Mutations in a minibinder against glycine cleavage system H protein

The target is the lipoyl-binding domain of glycine cleavage system H protein from Endomicrobium trichonymphae.

Target sequence: KAKVGITDFAQYEITDVVHVELPEIGKQVKKAQPAAVVESVKSAFDIYSPLSGKILEVNDSVLRSPEVINQSPYENGYLFIIE

Starting binder sequence: GKDLKDVEFVYIEFLKKDLKKEKVKAEIYDPETDKPIFKGSKEENKLVAKNLLSKKGGFKISQVLGIPVSVSASYAPDEDDNGNPKFLIMFKLQ

Folding the sequences together gives this model.
């Protein structure tokens, strides 16, 4: 069971996040498969899963407040949980 | 094995506690095979350990690898039965 998000350097490079697309709960993903999209003021970025597994949970708070990804990428700004 | 030019993704796995000691080994793995594809020098290991979780981490890892990495890096902190936080950071190579 692992939280997946982007790193501090990723959020710094992509700049202000304005929108996020999260995977469906229950979806099976493989390593390096696109699993989410982060949209910034600059562009949209595919987020690839670092692990194979099933999506157990998604972080609804980033849907409501995408800027939390910039503010707290390793804590409150995670994207989803994978088993 | 594969050469770095032949892969799209690499990952590094480490324990959070090892960052405090600046003892992270820059052993970087091919996620397809889970085999090491790169091992850093002592100086490269220190550079990696200082920057893995920082805003400059991607740029510093690009310098160590000698090739550009994209900003789309994911992590997976793990709290195993021993309570030791573990990170896996995956880089997309350009």

Every structure and binding outcome here is computed, and none has been measured.

The mutant with binder leucine 53 changed to asparagine is compared with the start, which serves as the working design until a mutant improves on it. Its predicted binding is far worse. Leu53, in a loop, rests against target Tyr74 and hydrogen bonds to it through the backbone. The mutant cannot be placed reliably on the target, so its contacts are unknown, but a polar amide is probably a poor substitute for leucine beside an aromatic ring. Leu53 stays.

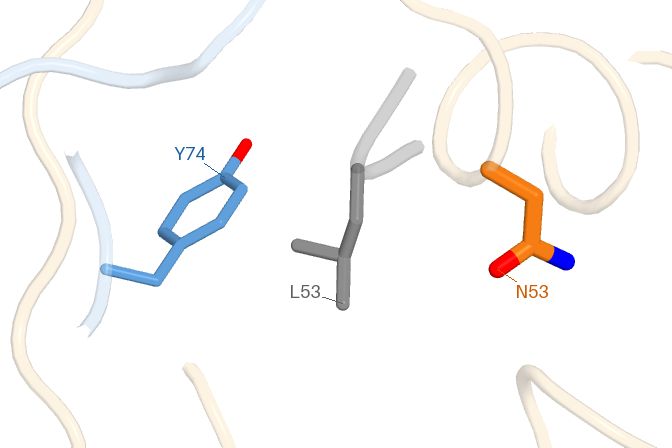
Leucine 53 to asparagine, overlaid on the earlier pose beside target Tyr74, with the old side chain gray, the new one orange and the target blue. In every panel, a dashed line is a polar contact in that particular model; the text follows the consensus of the predictions, so the two can differ.

Carrying proline 31 to alanine, the binder is predicted to bind better than the working design. The loop proline only grazes target Lys31, whereas alanine makes a backbone hydrogen bond to it, perhaps because removing the ring frees the backbone. Elsewhere, binder Lys55 gains a salt bridge with target Asp8, and binder Val69 meets target Phe9 as binder Phe91 leaves it. Ala31 joins the working design.

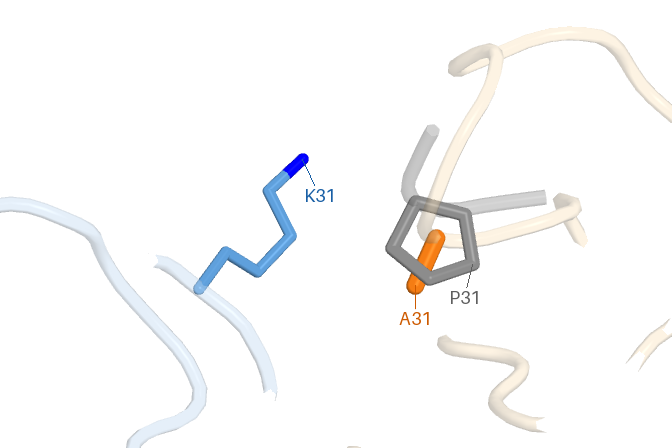
Proline 31 to alanine in the binder, with target Lys31.

If the binder takes on phenylalanine 59 to arginine, its engagement with the target is expected to be preserved. This helix position trades packing against target Phe9 and Glu13 for a salt bridge with Glu13. The charge pair seems to repay the lost packing and no more, so Phe59 is retained.

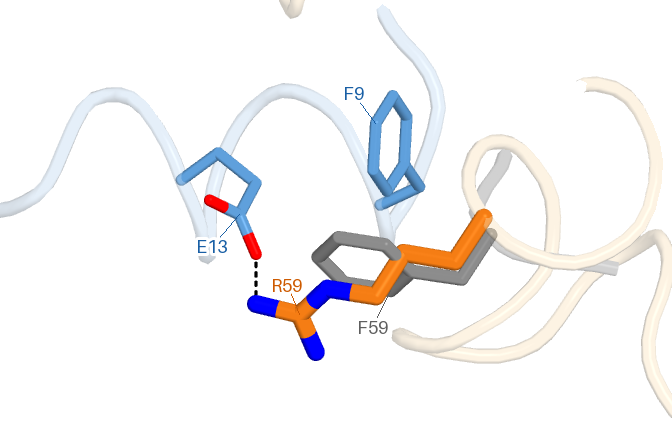
Phenylalanine 59 to arginine, with target Phe9 and Glu13.

The glycine 57 to tyrosine mutant is set against the working design, and its computed binding is far worse. Gly57, in the same helix, lies at the edge of contact with target Phe9, and tyrosine finds no stable partner. Binder Ser72 loses its hydrogen bond to the backbone of target Asp46, and binder Ala73 comes off target Phe9. The large ring probably unseats the binder, and it is not kept.

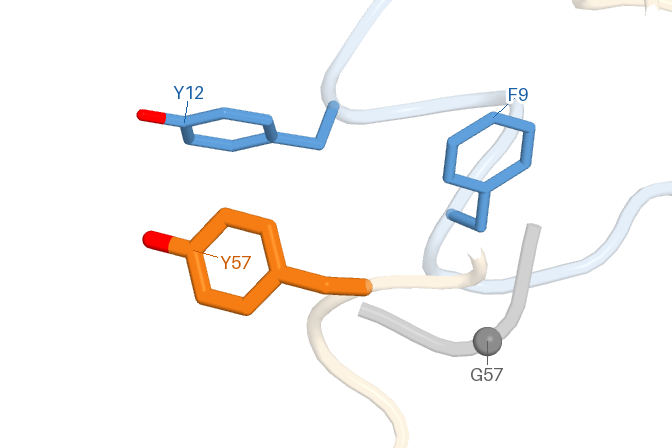
Glycine 57 to tyrosine near target Phe9 and Tyr12, with the old binder overlaid on the new pose.

With phenylalanine 59 to valine and alanine 73 to threonine, the binder is modelled to bind much like the working design. Valine scarcely reaches target Phe9. Ala73, in a strand, pairs backbone to backbone with target Thr7 and lies against Thr7 and Phe9, while threonine bonds to the backbone of target Tyr48 instead. Binder Pro77 also leaves target Lys3. The new bond may offset these losses, but neither mutation is carried forward.

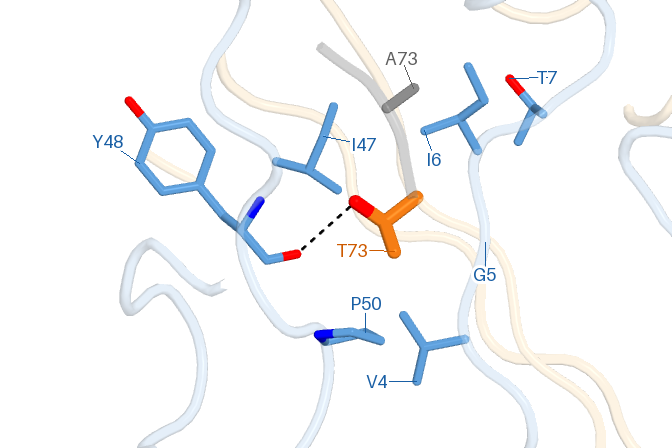
Alanine 73 to threonine, with target Val4 to Thr7, Ile47, Tyr48 and Pro50.

If aspartate 78 is changed to tyrosine, the binder's engagement is predicted to be enhanced. The aspartate, further along that strand, has no lasting contact, and tyrosine brushes target Lys1, Ala2 and Leu51. A ring may suit the nonpolar alanine and leucine better than a carboxylate does, though such light contacts explain the gain only in part. Tyr78 is adopted.

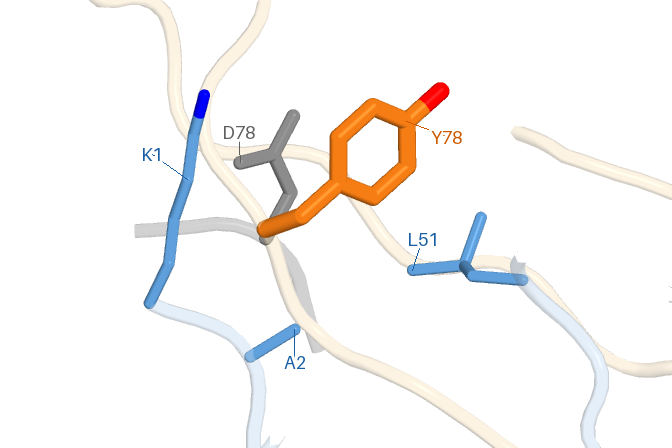
Aspartate 78 to tyrosine, with target Lys1, Ala2 and Leu51.

A mutant combining leucine 53 to lysine with serine 54 to asparagine is judged far worse than the working design in predicted binding. Lysine gives up the packing and hydrogen bond with target Tyr74 and merely skims target Asp8. Asn54, like the serine, makes only faint contact with target Asp8 and Phe9. Binder Lys55 loses a backbone hydrogen bond to target Asp8, and binder Phe59 loses its packing. The earlier result at position 53 makes the missing leucine the likelier cause, although the mutations are not separated. Both are dropped.

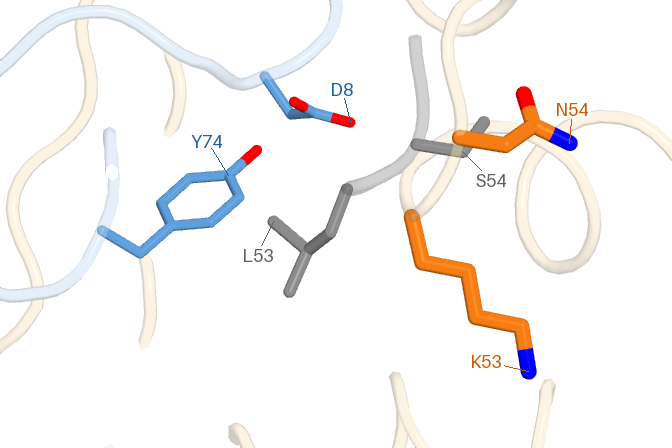
Leucine 53 to lysine and serine 54 to asparagine, with target Asp8 and Tyr74.

Carrying leucine 53 to lysine and alanine 73 to tyrosine, the binder is expected to bind far worse. Tyr73 spreads over target Thr7, Phe9, Ala10 and Glu13 but lacks alanine's backbone pairing with Thr7. Lys53 holds nothing steadily, and binder Phe59 again parts from target Phe9 and Glu13. Either mutation could be responsible, and the working design is unchanged.

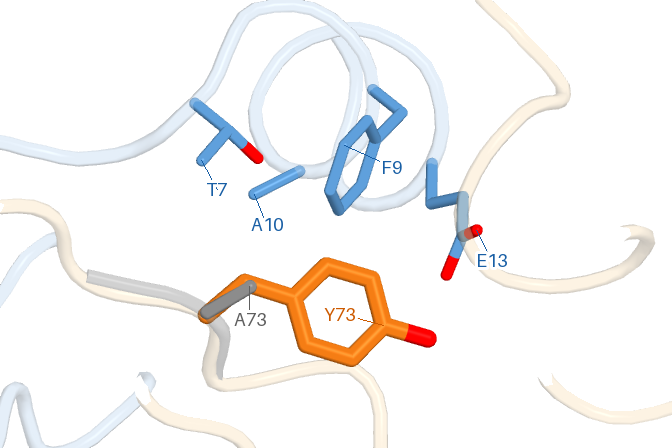
Alanine 73 to tyrosine, with target Thr7, Phe9, Ala10 and Glu13.

If the binder takes on tyrosine 75 to tryptophan, its modelled engagement is preserved. Tyr75, on the strand, lies along target Val4 to Thr7 and against Pro73 and Tyr74, with hydrogen bonds to the backbone of target Gly5 and Pro73. Tryptophan keeps all this, reaches target Lys3 and Tyr78, and bonds to the backbone of target Ile6. Tyrosine apparently supplies what the site needs already, and it remains.

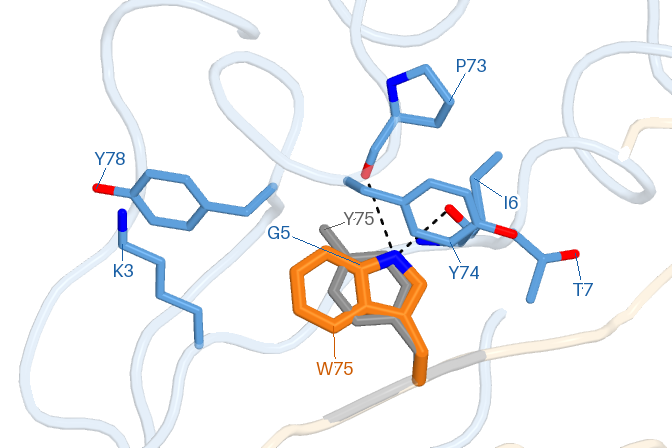
Tyrosine 75 to tryptophan, with target Lys3, Gly5 to Thr7, Pro73, Tyr74 and Tyr78.

The glycine 57 to alanine mutant is weighed against the working design, and its predicted binding is about equivalent. Alanine, like glycine, just reaches target Phe9. Binder Ala31 and Lys55 lose backbone hydrogen bonds and binder Val69 leaves target Phe9, at no evident cost. There seems to be room for a methyl group where a ring did not fit. Gly57 stays in the working design.

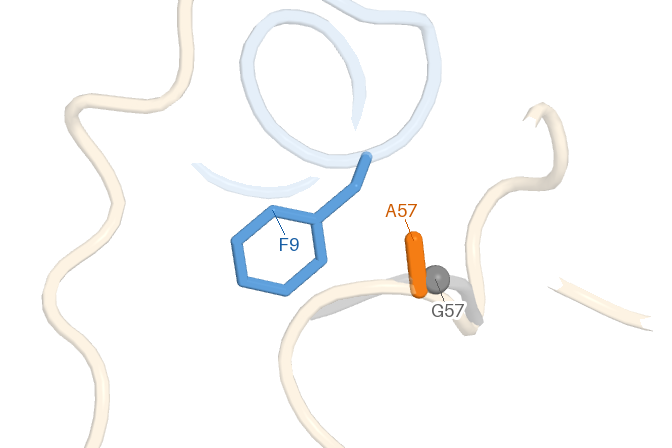
Glycine 57 to alanine, with target Phe9.

Bearing glycine 58 to glutamate, the binder is computed to bind far worse. Gly58 has only marginal contact with target Phe9, while glutamate presses against target Thr7 and Phe9 and hydrogen bonds to Thr7. However, binder Phe59 and Val69 both lose their packing. The new side chain probably props the helix away from the target and puts a charge beside a nonpolar ring. It is set aside.

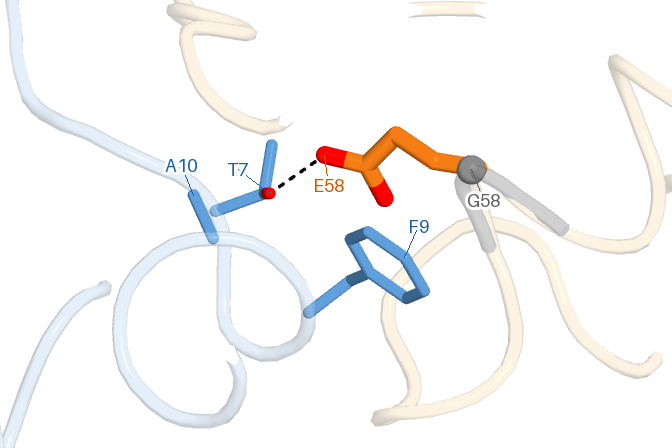
Glycine 58 to glutamate, with target Thr7, Phe9 and Ala10.

If the binder takes on aspartate 34 to glutamate and phenylalanine 59 to glycine, its engagement is predicted to be severely impaired. Loop residue 34 keeps its salt bridge with target Lys31, though the hydrogen bond from binder Ala31 to that lysine disappears. Gly59 makes no consistent contact. Since other replacements at 59 are tolerated, glycine may do harm by loosening the helix, but the longer acid could also contribute. Neither is kept.

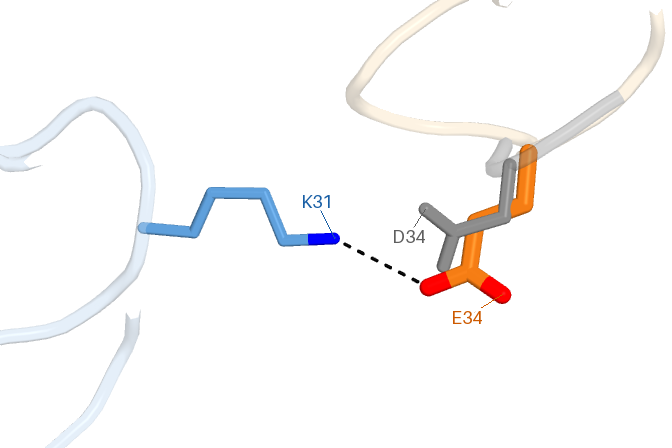
Aspartate 34 to glutamate, with target Lys31.

The mutant with glycine 58 to tryptophan and phenylalanine 87 to isoleucine has worse computed binding than the working design. Tryptophan settles on target Phe9, while binder Phe59 loses hold of target Phe9 and Glu13. Ile87, in another strand, gives up phenylalanine's slight contact with target Tyr74. Bulk at 58 again appears to displace its neighbour, though the two mutations' effects cannot be told apart. The pair is discarded.

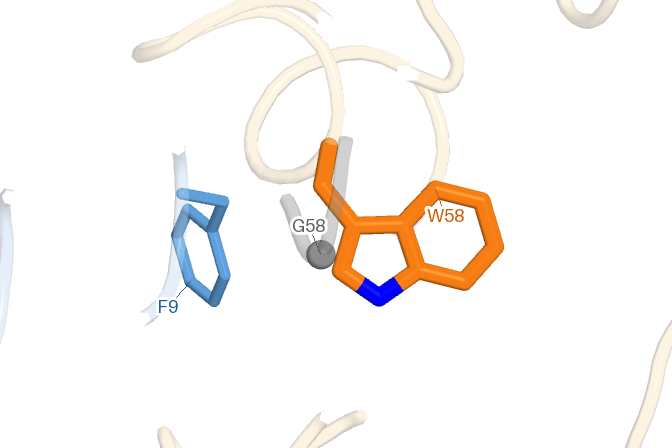
Glycine 58 to tryptophan, with target Phe9.

Carrying tyrosine 11 to leucine, the binder is predicted to bind far worse. Tyr11, in the first strand, hardly meets target Lys31, whereas leucine sits against target Lys31 and Pro50. Binder Leu88 and Met90 gain contacts too, but binder Ala73 comes off target Phe9, binder Ser74 comes off target Pro50, and binder Lys55 loses its backbone bond to target Asp8. Leucine's own contacts do not explain the result. Tyrosine may support the binder's fold, and it is retained.

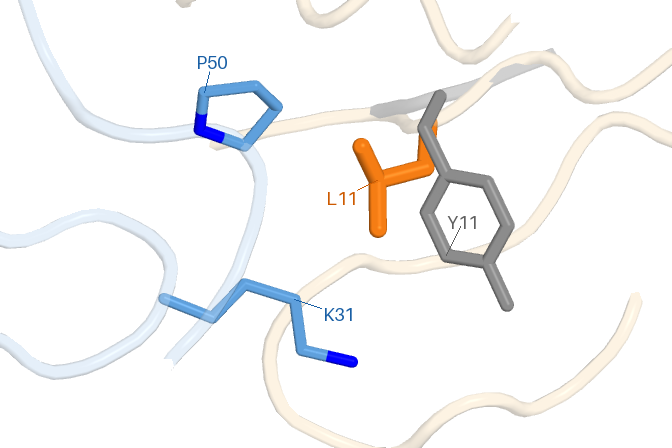
Tyrosine 11 to leucine, with target Lys31 and Pro50.

If phenylalanine 59 is changed to isoleucine, engagement is expected to stay about the same. Packing against target Phe9 and Glu13 dwindles to a light touch on Phe9, which suggests, as arginine and valine did, that the ring at 59 is dispensable. With nothing gained, Phe59 remains.

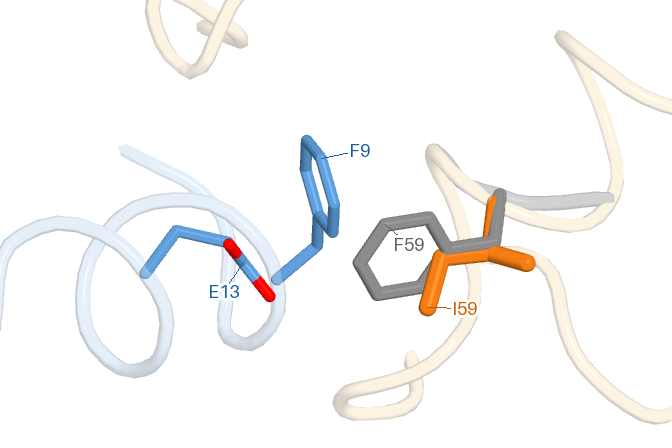
Phenylalanine 59 to isoleucine, with target Phe9 and Glu13.

The mutant with glycine 57 to alanine and proline 77 to glutamate is compared with the working design, and its predicted binding is better. Ala57 still only grazes target Phe9. Pro77 simply leans on target Lys3, whereas glutamate forms both a salt bridge and a backbone-to-backbone hydrogen bond with it. Unlike proline, glutamate has an amide hydrogen and fits readily into a paired strand. Nearby, binder Tyr78 settles onto target Ala2 and Leu51, and binder Ala73 adds a hydrogen bond to target Thr7. Because Ala57 alone was neutral, Glu77 probably accounts for the gain. Both are adopted.

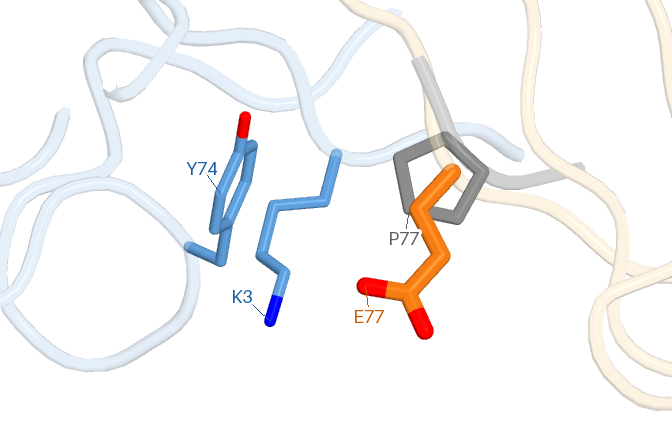
Proline 77 to glutamate, with target Lys3 and Tyr74.

The best design of the series carries Ala31, Ala57, Glu77 and Tyr78. Its predicted binding is far better than that of the start, and its interface is modelled with confidence.

Final binder sequence: GKDLKDVEFVYIEFLKKDLKKEKVKAEIYDAETDKPIFKGSKEENKLVAKNLLSKKAGFKISQVLGIPVSVSASYAEYEDDNGNPKFLIMFKLQ

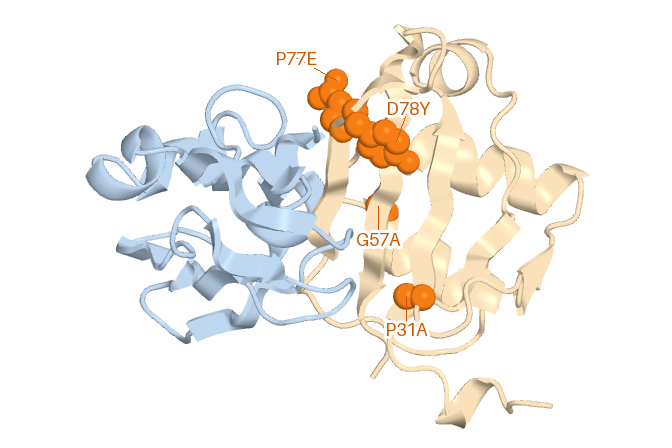
The final complex, with the target pale blue, the binder pale orange and the side chains that differ from the start as orange spheres.

Against this target, the predictions favor a binder strand whose residues 73, 75 and 77 pair with the backbone of target Thr7, Gly5 and Lys3. They favor a small side chain at 73, tyrosine or tryptophan at 75, glutamate over proline at 77, and tyrosine over aspartate at 78. Outside the strand, they favor leucine at 53 against target Tyr74, tyrosine at 11, and alanine over proline at 31, which joins the acid at 34 in holding target Lys31.

In the binder helix facing target Phe9, the preferred residues are glycine or alanine at 57 and glycine at 58, while 59 accepts phenylalanine, isoleucine, valine or arginine. The changes to avoid are bulk at 57 or 58, a polar residue at 53, leucine at 11 and, less certainly, glycine at 59. Extra contacts alone do not improve predicted binding, particularly when they displace existing ones.